Student: The target is a DUF3263 domain-containing protein from Mycobacteriaceae: MRLDWYDRRILEFVVACGPCSQPTDEQTFACFGISAQRVMRRLDAVIDLDDTPGLPLGELDRGLLKRARALRV
The starting antibody Fv is: VH: QVQLVQSGAEVRKPGASTKVSCKASGYTSTDYPIHWVRQAPGQGLEWMGIIELYDGDTTYAQKLQGRVTMTRDTSTSTVYMELSSLRSEDTAVYYCAREIKSKGVYIFAFAYWGQGTLVTVSS VL: QSVLTQPSSVSGTPGQRVTISCSGSSSNIEDANVNWYQQLPGTAPKLLIYGSNKRPSGVPDRFSGSKSGTSASLAISGLQSEDEADYYCAAIDDNVSGEVFGGGTKLTVL

Modelled complex:
């Protein structure tokens, strides 16, 4: 199983953004068409996704998710 | 000049498959995903899914999951949409589309559309 | 049933201002951009409004978009006969993780 393309794009954006900032509405409406609050809600849901036995993530998605979790410390 | 050119109309029987192509030109095709949208006769627009050309990653609309497959050939800048187990309600014009590139906009705003491919499913 | 609700038809006379409504929910329009498409008979859709209120190059400024809460509106001022078309609103939906469209509105210029 892979993350859907939309959640993957959100993860990639957050990782590229780095530890110093939260996304702004200006950025997220331009990049994703949704509010920063909605982006962060989706990100939190994806980050809290455990590797459930029936839904193993691929190596690239697991690596991306690991990096995103580290930034949410 | 951005162009999306699709393959020609098809007639198929129920239970068969159809494969529609969309060739991109006028931009670096691996920089943008391609979306597929269909429209049944006299009906509205329905989003089918998206394919990233640079790695082939896909997401399909839930309604079509298991019947739709999208692939790409980066050497020809072409994407393909294949729909299997065709039913009469799959009769539609199928469009490929690309997002607008505007300052600060990168989302589901489809500024570029293929000409459409009519797929008719009849017995 | 489309996720976004539009009137099935609207009409106006040349020079008039008309509006087309689009009703959604908290899972789409409330926190998402709204895009509008014009579809002339026998042609592919054309992007008319993106980012809820922005016009692509080549779209006249008599077309404008707005949104408030869970609803959006397309306004066409100075109505012309060539504006006779179908109009669709669209937005990303959080549950679909993709674009959803309104059912379309047929504009007739009388």
């Amino acid at each position: 199983m892979r993350l859907d393309w939309y959640d993957r794009r959100i993860l990639e954006f957050v990782v590229a953004c780095g530890p110093c900032s939260q996304p702004t509405d200006e950025q997220t409406f331009a990049c994703f068409g949704i509010s920063a609050q909605r982006v962060m809600r989706r990100l939190d849901a994806v980050i809290d996704l455990d590797d459930t036995p029936g839904l193993p993530l691929g190596e690239l998605d697991r690596g991306l998710l690991k990096r995103a979790r580290a930034l949410r410390v | 000049q951005v162009q999306l050119v699709q393959s020609g109309a098809e007639v198929r029987k129920p239970g068969a498959s159809t494969k529609v192509s969309c060739k991109a030109s006028g931009y670096t095709s691996t920089d943008y995903p391609i979306h597929w949208v269909r429209q049944a006769p006299g009906q509205g627009l329905e989003w089918m899914g998206i394919i990233e050309l640079y790695d082939g990653d896909t997401t399909y609309a839930q309604k079509l999951q298991g019947r739709v497959t999208m692939t790409r050939d980066t050497s020809t800048s072409t994407v393909y949409m294949e729909l299997s187990s065709l039913r009469s309600e799959d009769t539609a014009v199928y469009y490929c589309a690309r997002e607008i590139k505007s300052k600060g906009v990168y989302i589901f705003a489809f500024a570029y559309w293929g000409q459409g491919t009519l797929v008719t499913v009849s017995s | 049933q489309s996720v976004l609700t539009q009137p099935s038809s609207v009409s106006g006379t040349p020079g008039q201002r008309v509006t087309i409504s689009c009703s959604g929910s908290s899972s789409n329009i409330e926190d998402a951009n709204v895009n509008w498409y014009q579809q002339l008979p026998g042609t592919a859709p054309k992007l008319l409004i993106y980012g809820s209120n922005k016009r692509p190059s080549g779209v006249p400024d008599r077309f404008s978009g707005s949104k408030s809460g869970t609803s959006a509106s397309l306004a066409i001022s100075g109505l012309q006969s060539e504006d006779e078309a179908d109009y669709y609103c669209a937005a990303i939906d959080d549950n679909v993780s993709g674009e959803v469209f309104g059912g379309g509105t047929k504009l007739t210029v009388l």

Tutor: Every structure here, and every gain, loss or neutral effect, is a computational estimate rather than a measurement.

Student: Numbering each chain sequentially, with H: for heavy, L: for light and no prefix for the target, what is the expected effect of H:Asp57→Asn + H:Phe108→Leu + L:Asp94→Ile?

Tutor: H:Asp57 forms salt bridges with Arg2 and Arg8, H:Phe108 rests against Trp5 and Tyr6, and L:Asp94 pairs with Arg41 and Arg42. The variant is expected to diminish binding, and no reliable pose emerges. Removing two acids that face arginines may be costly, though no mutation is isolated.

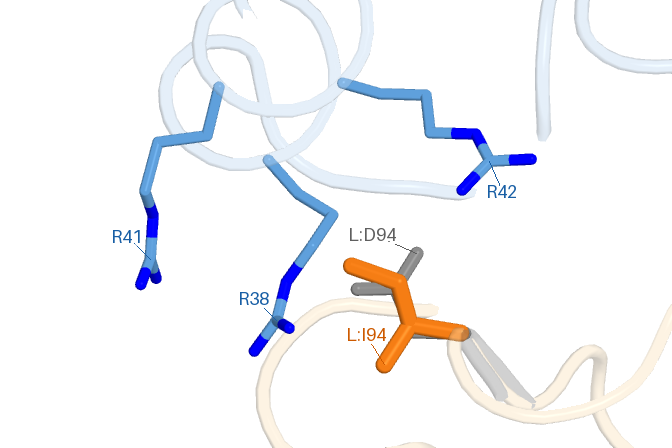
L:Asp94→Ile beside Arg38, Arg41 and Arg42, with the old side chain gray, the new one orange and target residues blue. The close-ups each come from a single predicted structure, whose polar contacts are dashed; the discussion ignores those that don't recur across predictions.

Student: What is the net effect of H:Glu52→Arg + H:Val105→Ile + H:Ile107→Pro?

Tutor: H:Glu52 pairs with Arg9, H:Val105 grazes Ala30, and H:Ile107 lies against Cys31 and Phe32. A large net loss is predicted, with no dependable structure. Arginine could repel Arg9, and proline could distort CDR-H3.

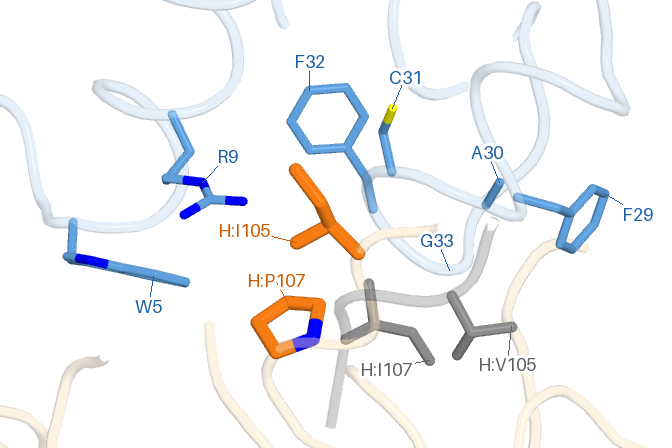
H:Ile107→Pro and H:Val105→Ile near Trp5, Arg9 and the stretch from Phe29 to Gly33.

Student: Tell me whether H:Phe108→Glu + L:Asn28→Tyr + L:Ser97→Lys affects binding.

Tutor: H:Phe108 contacts Trp5 and Tyr6, L:Asn28 brushes Arg38, and L:Ser97 hydrogen-bonds to Arg42. It seems to: predicted binding weakens, and the pose is uncertain. A charge against aromatic rings and a lysine beside an arginine are both plausible causes.

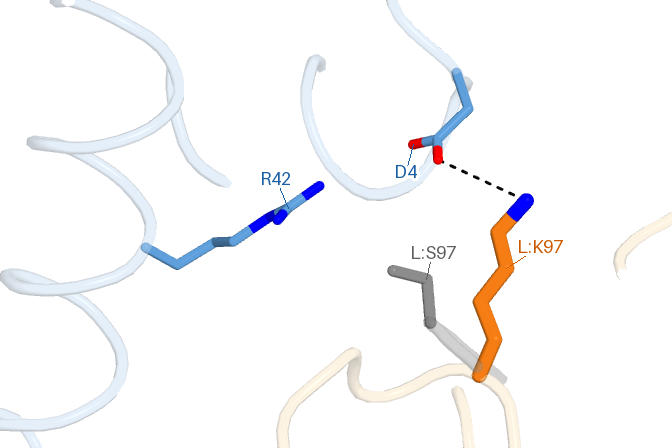
L:Ser97→Lys with Asp4 and Arg42.

Student: Suppose L:Ser97→Thr alone were introduced, at that hydrogen bond to Arg42. What would happen?

Tutor: Binding would probably weaken, and the model finds no convincing pose. Threonine keeps the hydroxyl and adds only a methyl, so the contacts offer no clear explanation.

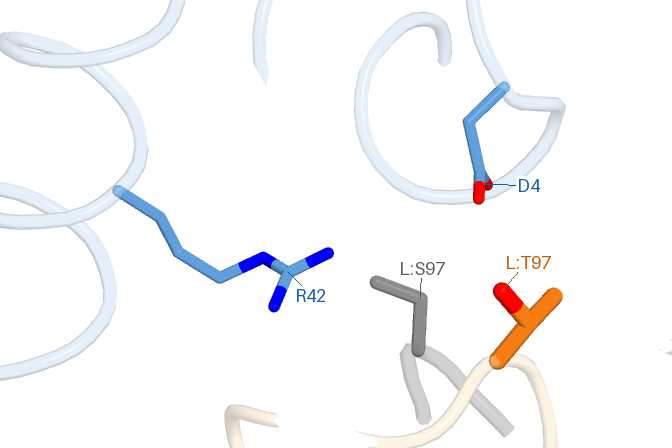
L:Ser97→Thr with Asp4 and Arg42.

Student: What should I expect from H:Thr59→Met + L:Ala32→Leu + L:Asn33→Met?

Tutor: H:Thr59 touches Asp4 and Trp5 and hydrogen-bonds to Trp5's backbone. L:Ala32 skims Phe29, Gly33 and Ile34, while L:Asn33 hydrogen-bonds to the backbones of Phe29 and Gly33. Expect much weaker binding, without a trustworthy pose. Larger, greasy side chains probably suit this exposed backbone poorly.

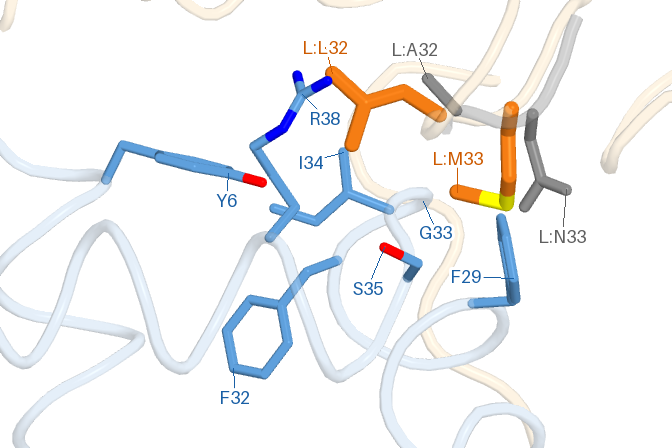
L:Asn33→Met and L:Ala32→Leu, laid onto the earlier pose, near Phe29, Gly33 and Ile34.

Student: What is the net result of H:Lys101→Gly?

Tutor: This CDR-H3 lysine makes no lasting target contact. The prediction is a net gain, and the variant becomes the current lead. Glycine makes no steady contact either, but H:Tyr106 now packs against Trp5 and Phe32, and its backbone hydrogen bond moves from Ala30 to Cys31. L:Ser97 loses its bond to Arg42. Glycine may let the loop settle better, and shedding a positive charge may suit this arginine-rich surface.

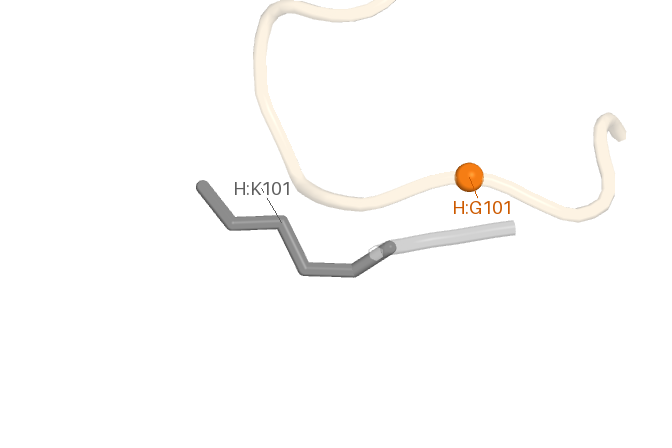
H:Lys101→Gly, with no target residue near enough to show.

Student: Does H:Asp57→Glu + H:Val105→Ile + L:Ile29→Leu affect binding?

Tutor: In the current lead, H:Asp57 touches Trp5 and pairs with Arg8, H:Val105 grazes Ala30 and Cys31, and L:Ile29 has no steady contact. It seems to: predicted binding improves, and all three mutations join the current lead. H:Glu57 lies against Trp5 and Arg8 and forms salt bridges with both Arg8 and Arg9, while the other two positions' contacts are unchanged. Elsewhere, H:Tyr106 gains Tyr6 and L:Ser97 bonds to Asp4, though L:Ile92 leaves Ile34. Glutamate's longer reach is a plausible reason, but it is never tested alone.

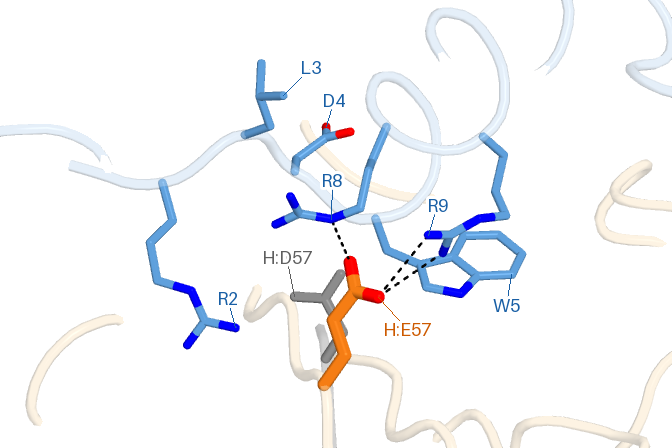
H:Asp57→Glu among Arg2, Trp5, Arg8 and Arg9.

Student: Suppose we introduce H:Tyr106→Trp + H:Phe108→Glu + L:Asp31→Ser. What happens?

Tutor: H:Tyr106 nestles among Trp5, Tyr6, Arg9 and Phe32, H:Phe108 meets Trp5 and Tyr6, and L:Asp31 bonds backbone to backbone with Ser35. Binding would probably weaken sharply, and no pose is credible. A bulkier ring and a new charge may together disrupt the aromatic cluster.

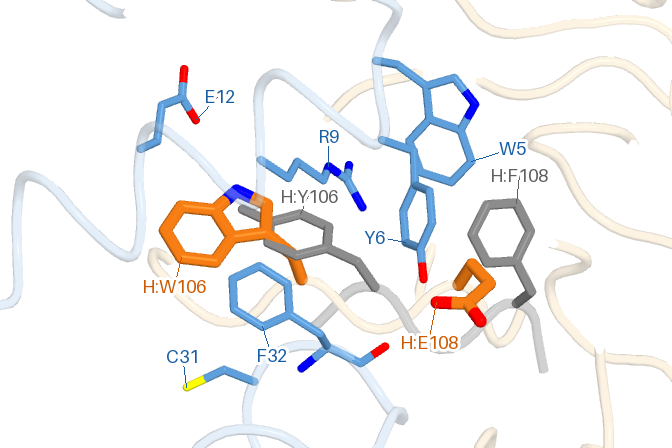
H:Tyr106→Trp and H:Phe108→Glu near Trp5, Tyr6, Arg9 and Phe32.

Student: What is the expected effect of L:Asn28→Tyr by itself?

Tutor: L:Asn28 hydrogen-bonds to Arg38 through its backbone. The mutation is expected to diminish binding greatly. That bond survives, but H:Pro33, H:Glu52 and H:Glu57 lose contacts with Trp5, even as H:Thr59 gains one. The large ring may shift how the whole antibody sits.

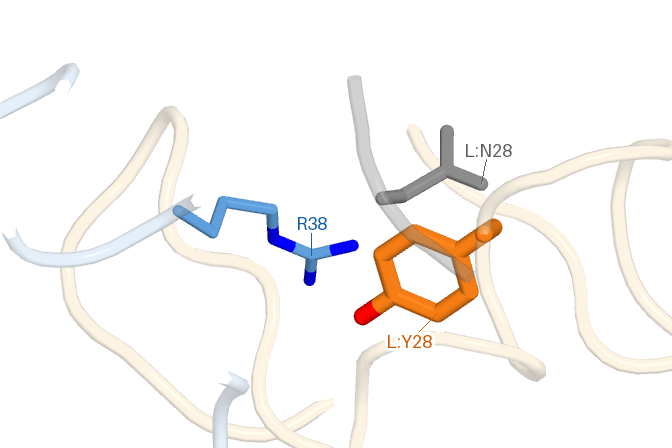
L:Asn28→Tyr beside Arg38.

Student: What is the net effect of H:Glu52→Asp + H:Glu57→Ser + L:Glu30→Gly?

Tutor: H:Glu52 touches and hydrogen-bonds to Trp5, H:Glu57 bridges Arg8 and Arg9, and L:Glu30's backbone bonds to Arg38. A net loss is predicted. H:Asp52 keeps Trp5 and gains a salt bridge with Arg9, but H:Ser57 retains only Trp5, and L:Gly30 loses steady contact. The new bridge, and new bonds from H:Thr58 and H:Thr59, apparently fail to compensate.

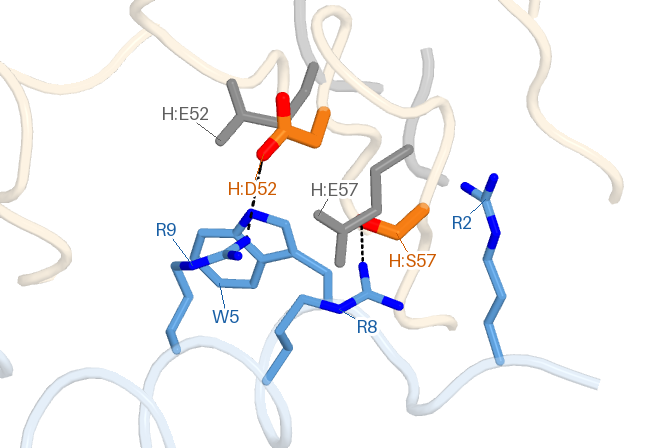
H:Glu57→Ser and H:Glu52→Asp with Arg2, Trp5, Arg8 and Arg9.

Student: Tell me whether L:Ile92→Tyr, at a residue resting on Tyr6, affects binding.

Tutor: It seems to: modelled binding weakens greatly. The tyrosine keeps Tyr6 and adds a hydrogen bond to Arg42, but H:Tyr106 loses Tyr6 and L:Asp94 loses its salt bridge with Arg41. The extra bulk probably unsettles better contacts than it makes.

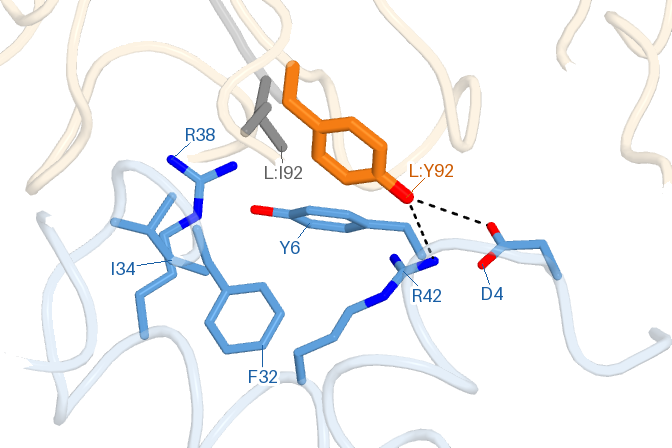
L:Ile92→Tyr near Tyr6, Phe32, Ile34 and Arg42.

Student: Suppose the mutations are L:Ser27→Tyr + L:Asn33→Leu + L:Asp94→Asn. What then?

Tutor: L:Ser27's backbone bonds to Arg38, L:Asn33 lies against Phe29 and Gly33, and L:Asp94 pairs with Arg38, Arg41 and Arg42. Binding would likely fall steeply, with no reliable pose. Neutralizing the acid amid three arginines is a natural suspect, though either other mutation could contribute.

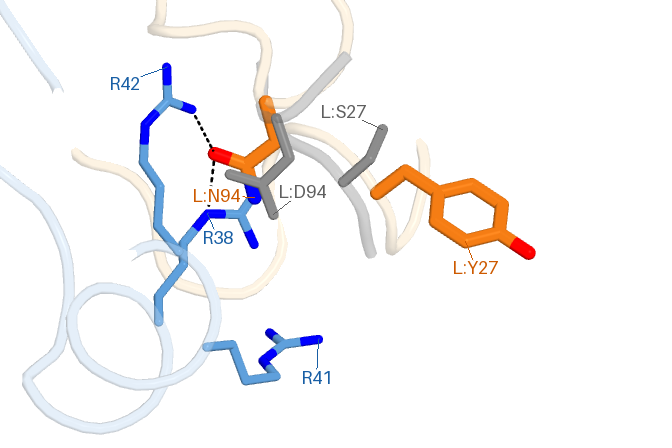
L:Asp94→Asn and L:Ser27→Tyr with Arg38, Arg41 and Arg42.

Student: What should I expect from L:Glu30→Gln, where the backbone bonds to Arg38?

Tutor: It is expected to have essentially no effect, so the current lead stays. Glutamine keeps the bond, although L:Asp31 no longer packs against Ser35. This acid forms no salt bridge, which may be why its charge is dispensable.

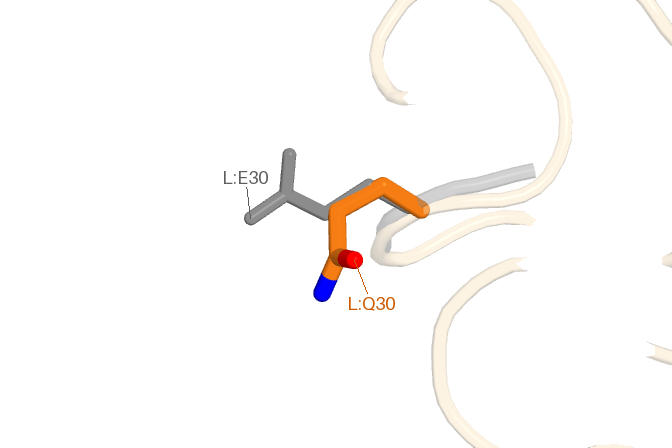
L:Glu30→Gln, with no target residue near enough to show.

Student: And the net effect of L:Asn28→Thr + L:Asp31→Gln + L:Ser97→Thr?

Tutor: L:Asn28 and L:Asp31 use their backbones to bond with Arg38 and Ser35 respectively, and L:Ser97 hydrogen-bonds to Asp4. No net effect is predicted, and the mutations are not kept. Both backbone bonds persist. L:Gln31 adds hydrogen bonds to Ser35 and Gln37 and touches Arg38, while L:Thr97 only brushes Asp4. Gains and losses may cancel, since L:Ser97→Thr alone fares worse in the starting design.

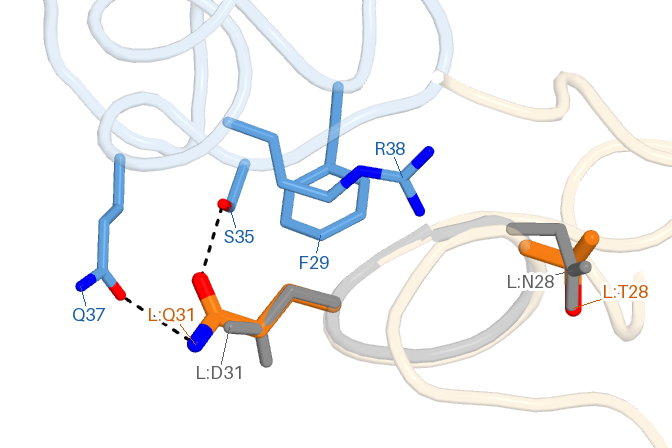
L:Asp31→Gln and L:Asn28→Thr with Phe29, Ser35, Gln37 and Arg38.

Student: Does H:Gly104→Glu, at a residue just grazing Cys31, affect binding?

Tutor: It seems to: predicted binding weakens greatly. The glutamate finds no steady partner. H:Ile107 gains Trp5 and Tyr6, but H:Pro33 and H:Glu57 leave Trp5, and H:Glu57 loses its bridge to Arg9. The loop may need glycine's flexibility to hold its shape.

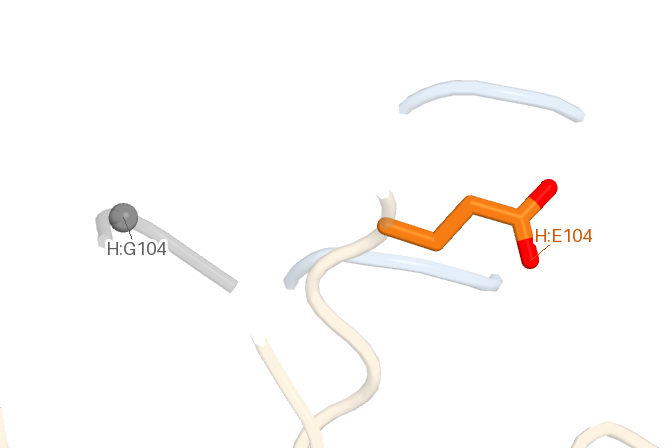
H:Gly104→Glu, with the old binder laid onto the new pose and no target residue near enough to show.

Student: Suppose H:Pro33→Leu + H:Thr59→Gln + L:Ser27→Arg were introduced. What would happen?

Tutor: H:Pro33 rests on Trp5, H:Thr59 touches Asp4 and bonds to Trp5's backbone, and L:Ser27's backbone bonds to Arg38. Binding would probably weaken greatly. H:Leu33 and H:Gln59 both contact Trp5, but L:Arg27 loses the bond and puts a positive charge near Arg38. H:Glu57 gains Arg2 yet loses Trp5 and Arg9. Repulsion and crowding may both contribute.

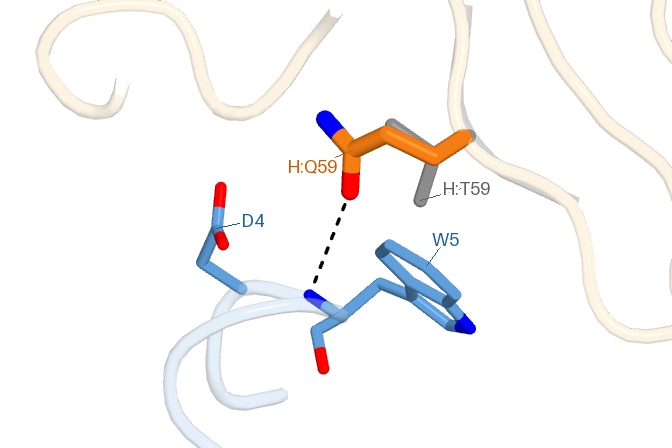
H:Thr59→Gln with Asp4 and Trp5, the old binder laid onto the new pose.

Student: Which design is best overall?

Tutor: The one carrying H:Asp57→Glu + H:Lys101→Gly + H:Val105→Ile + L:Ile29→Leu. It is predicted to bind far better than the start, with moderate confidence in its modelled interface. Its sequence is: VH: QVQLVQSGAEVRKPGASTKVSCKASGYTSTDYPIHWVRQAPGQGLEWMGIIELYDGETTYAQKLQGRVTMTRDTSTSTVYMELSSLRSEDTAVYYCAREIGSKGIYIFAFAYWGQGTLVTVSS VL: QSVLTQPSSVSGTPGQRVTISCSGSSSNLEDANVNWYQQLPGTAPKLLIYGSNKRPSGVPDRFSGSKSGTSASLAISGLQSEDEADYYCAAIDDNVSGEVFGGGTKLTVL

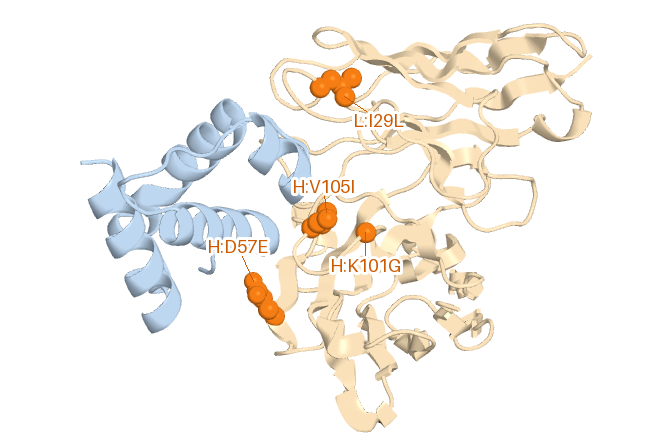
The whole final complex, with the target pale blue, the binder pale orange and the side chains that differ from the start as orange spheres.

Student: What does this target want from a binder?

Tutor: The predictions favor a snug hydrophobic center flanked by acids. H:Tyr106, H:Ile107, H:Phe108 and L:Ile92 cover the aromatic patch of Trp5, Tyr6 and Phe32, while H:Pro33, H:Ile50, H:Glu52 and H:Thr59 gather around Trp5. On one flank H:Glu57 reaches Arg8 and Arg9, and on the other L:Asp94 meets Arg38, Arg41 and Arg42.

They also favor glycine at H:101 and H:104, and modest polar residues along CDR-L1, whose backbone bonds to Gly33, Ser35 and Arg38. They argue against tyrosine at L:28 or L:92. Less certainly, because those mutations come in groups, they argue against removing the bridging acids, charging the aromatic center or placing positive side chains beside the target's arginines.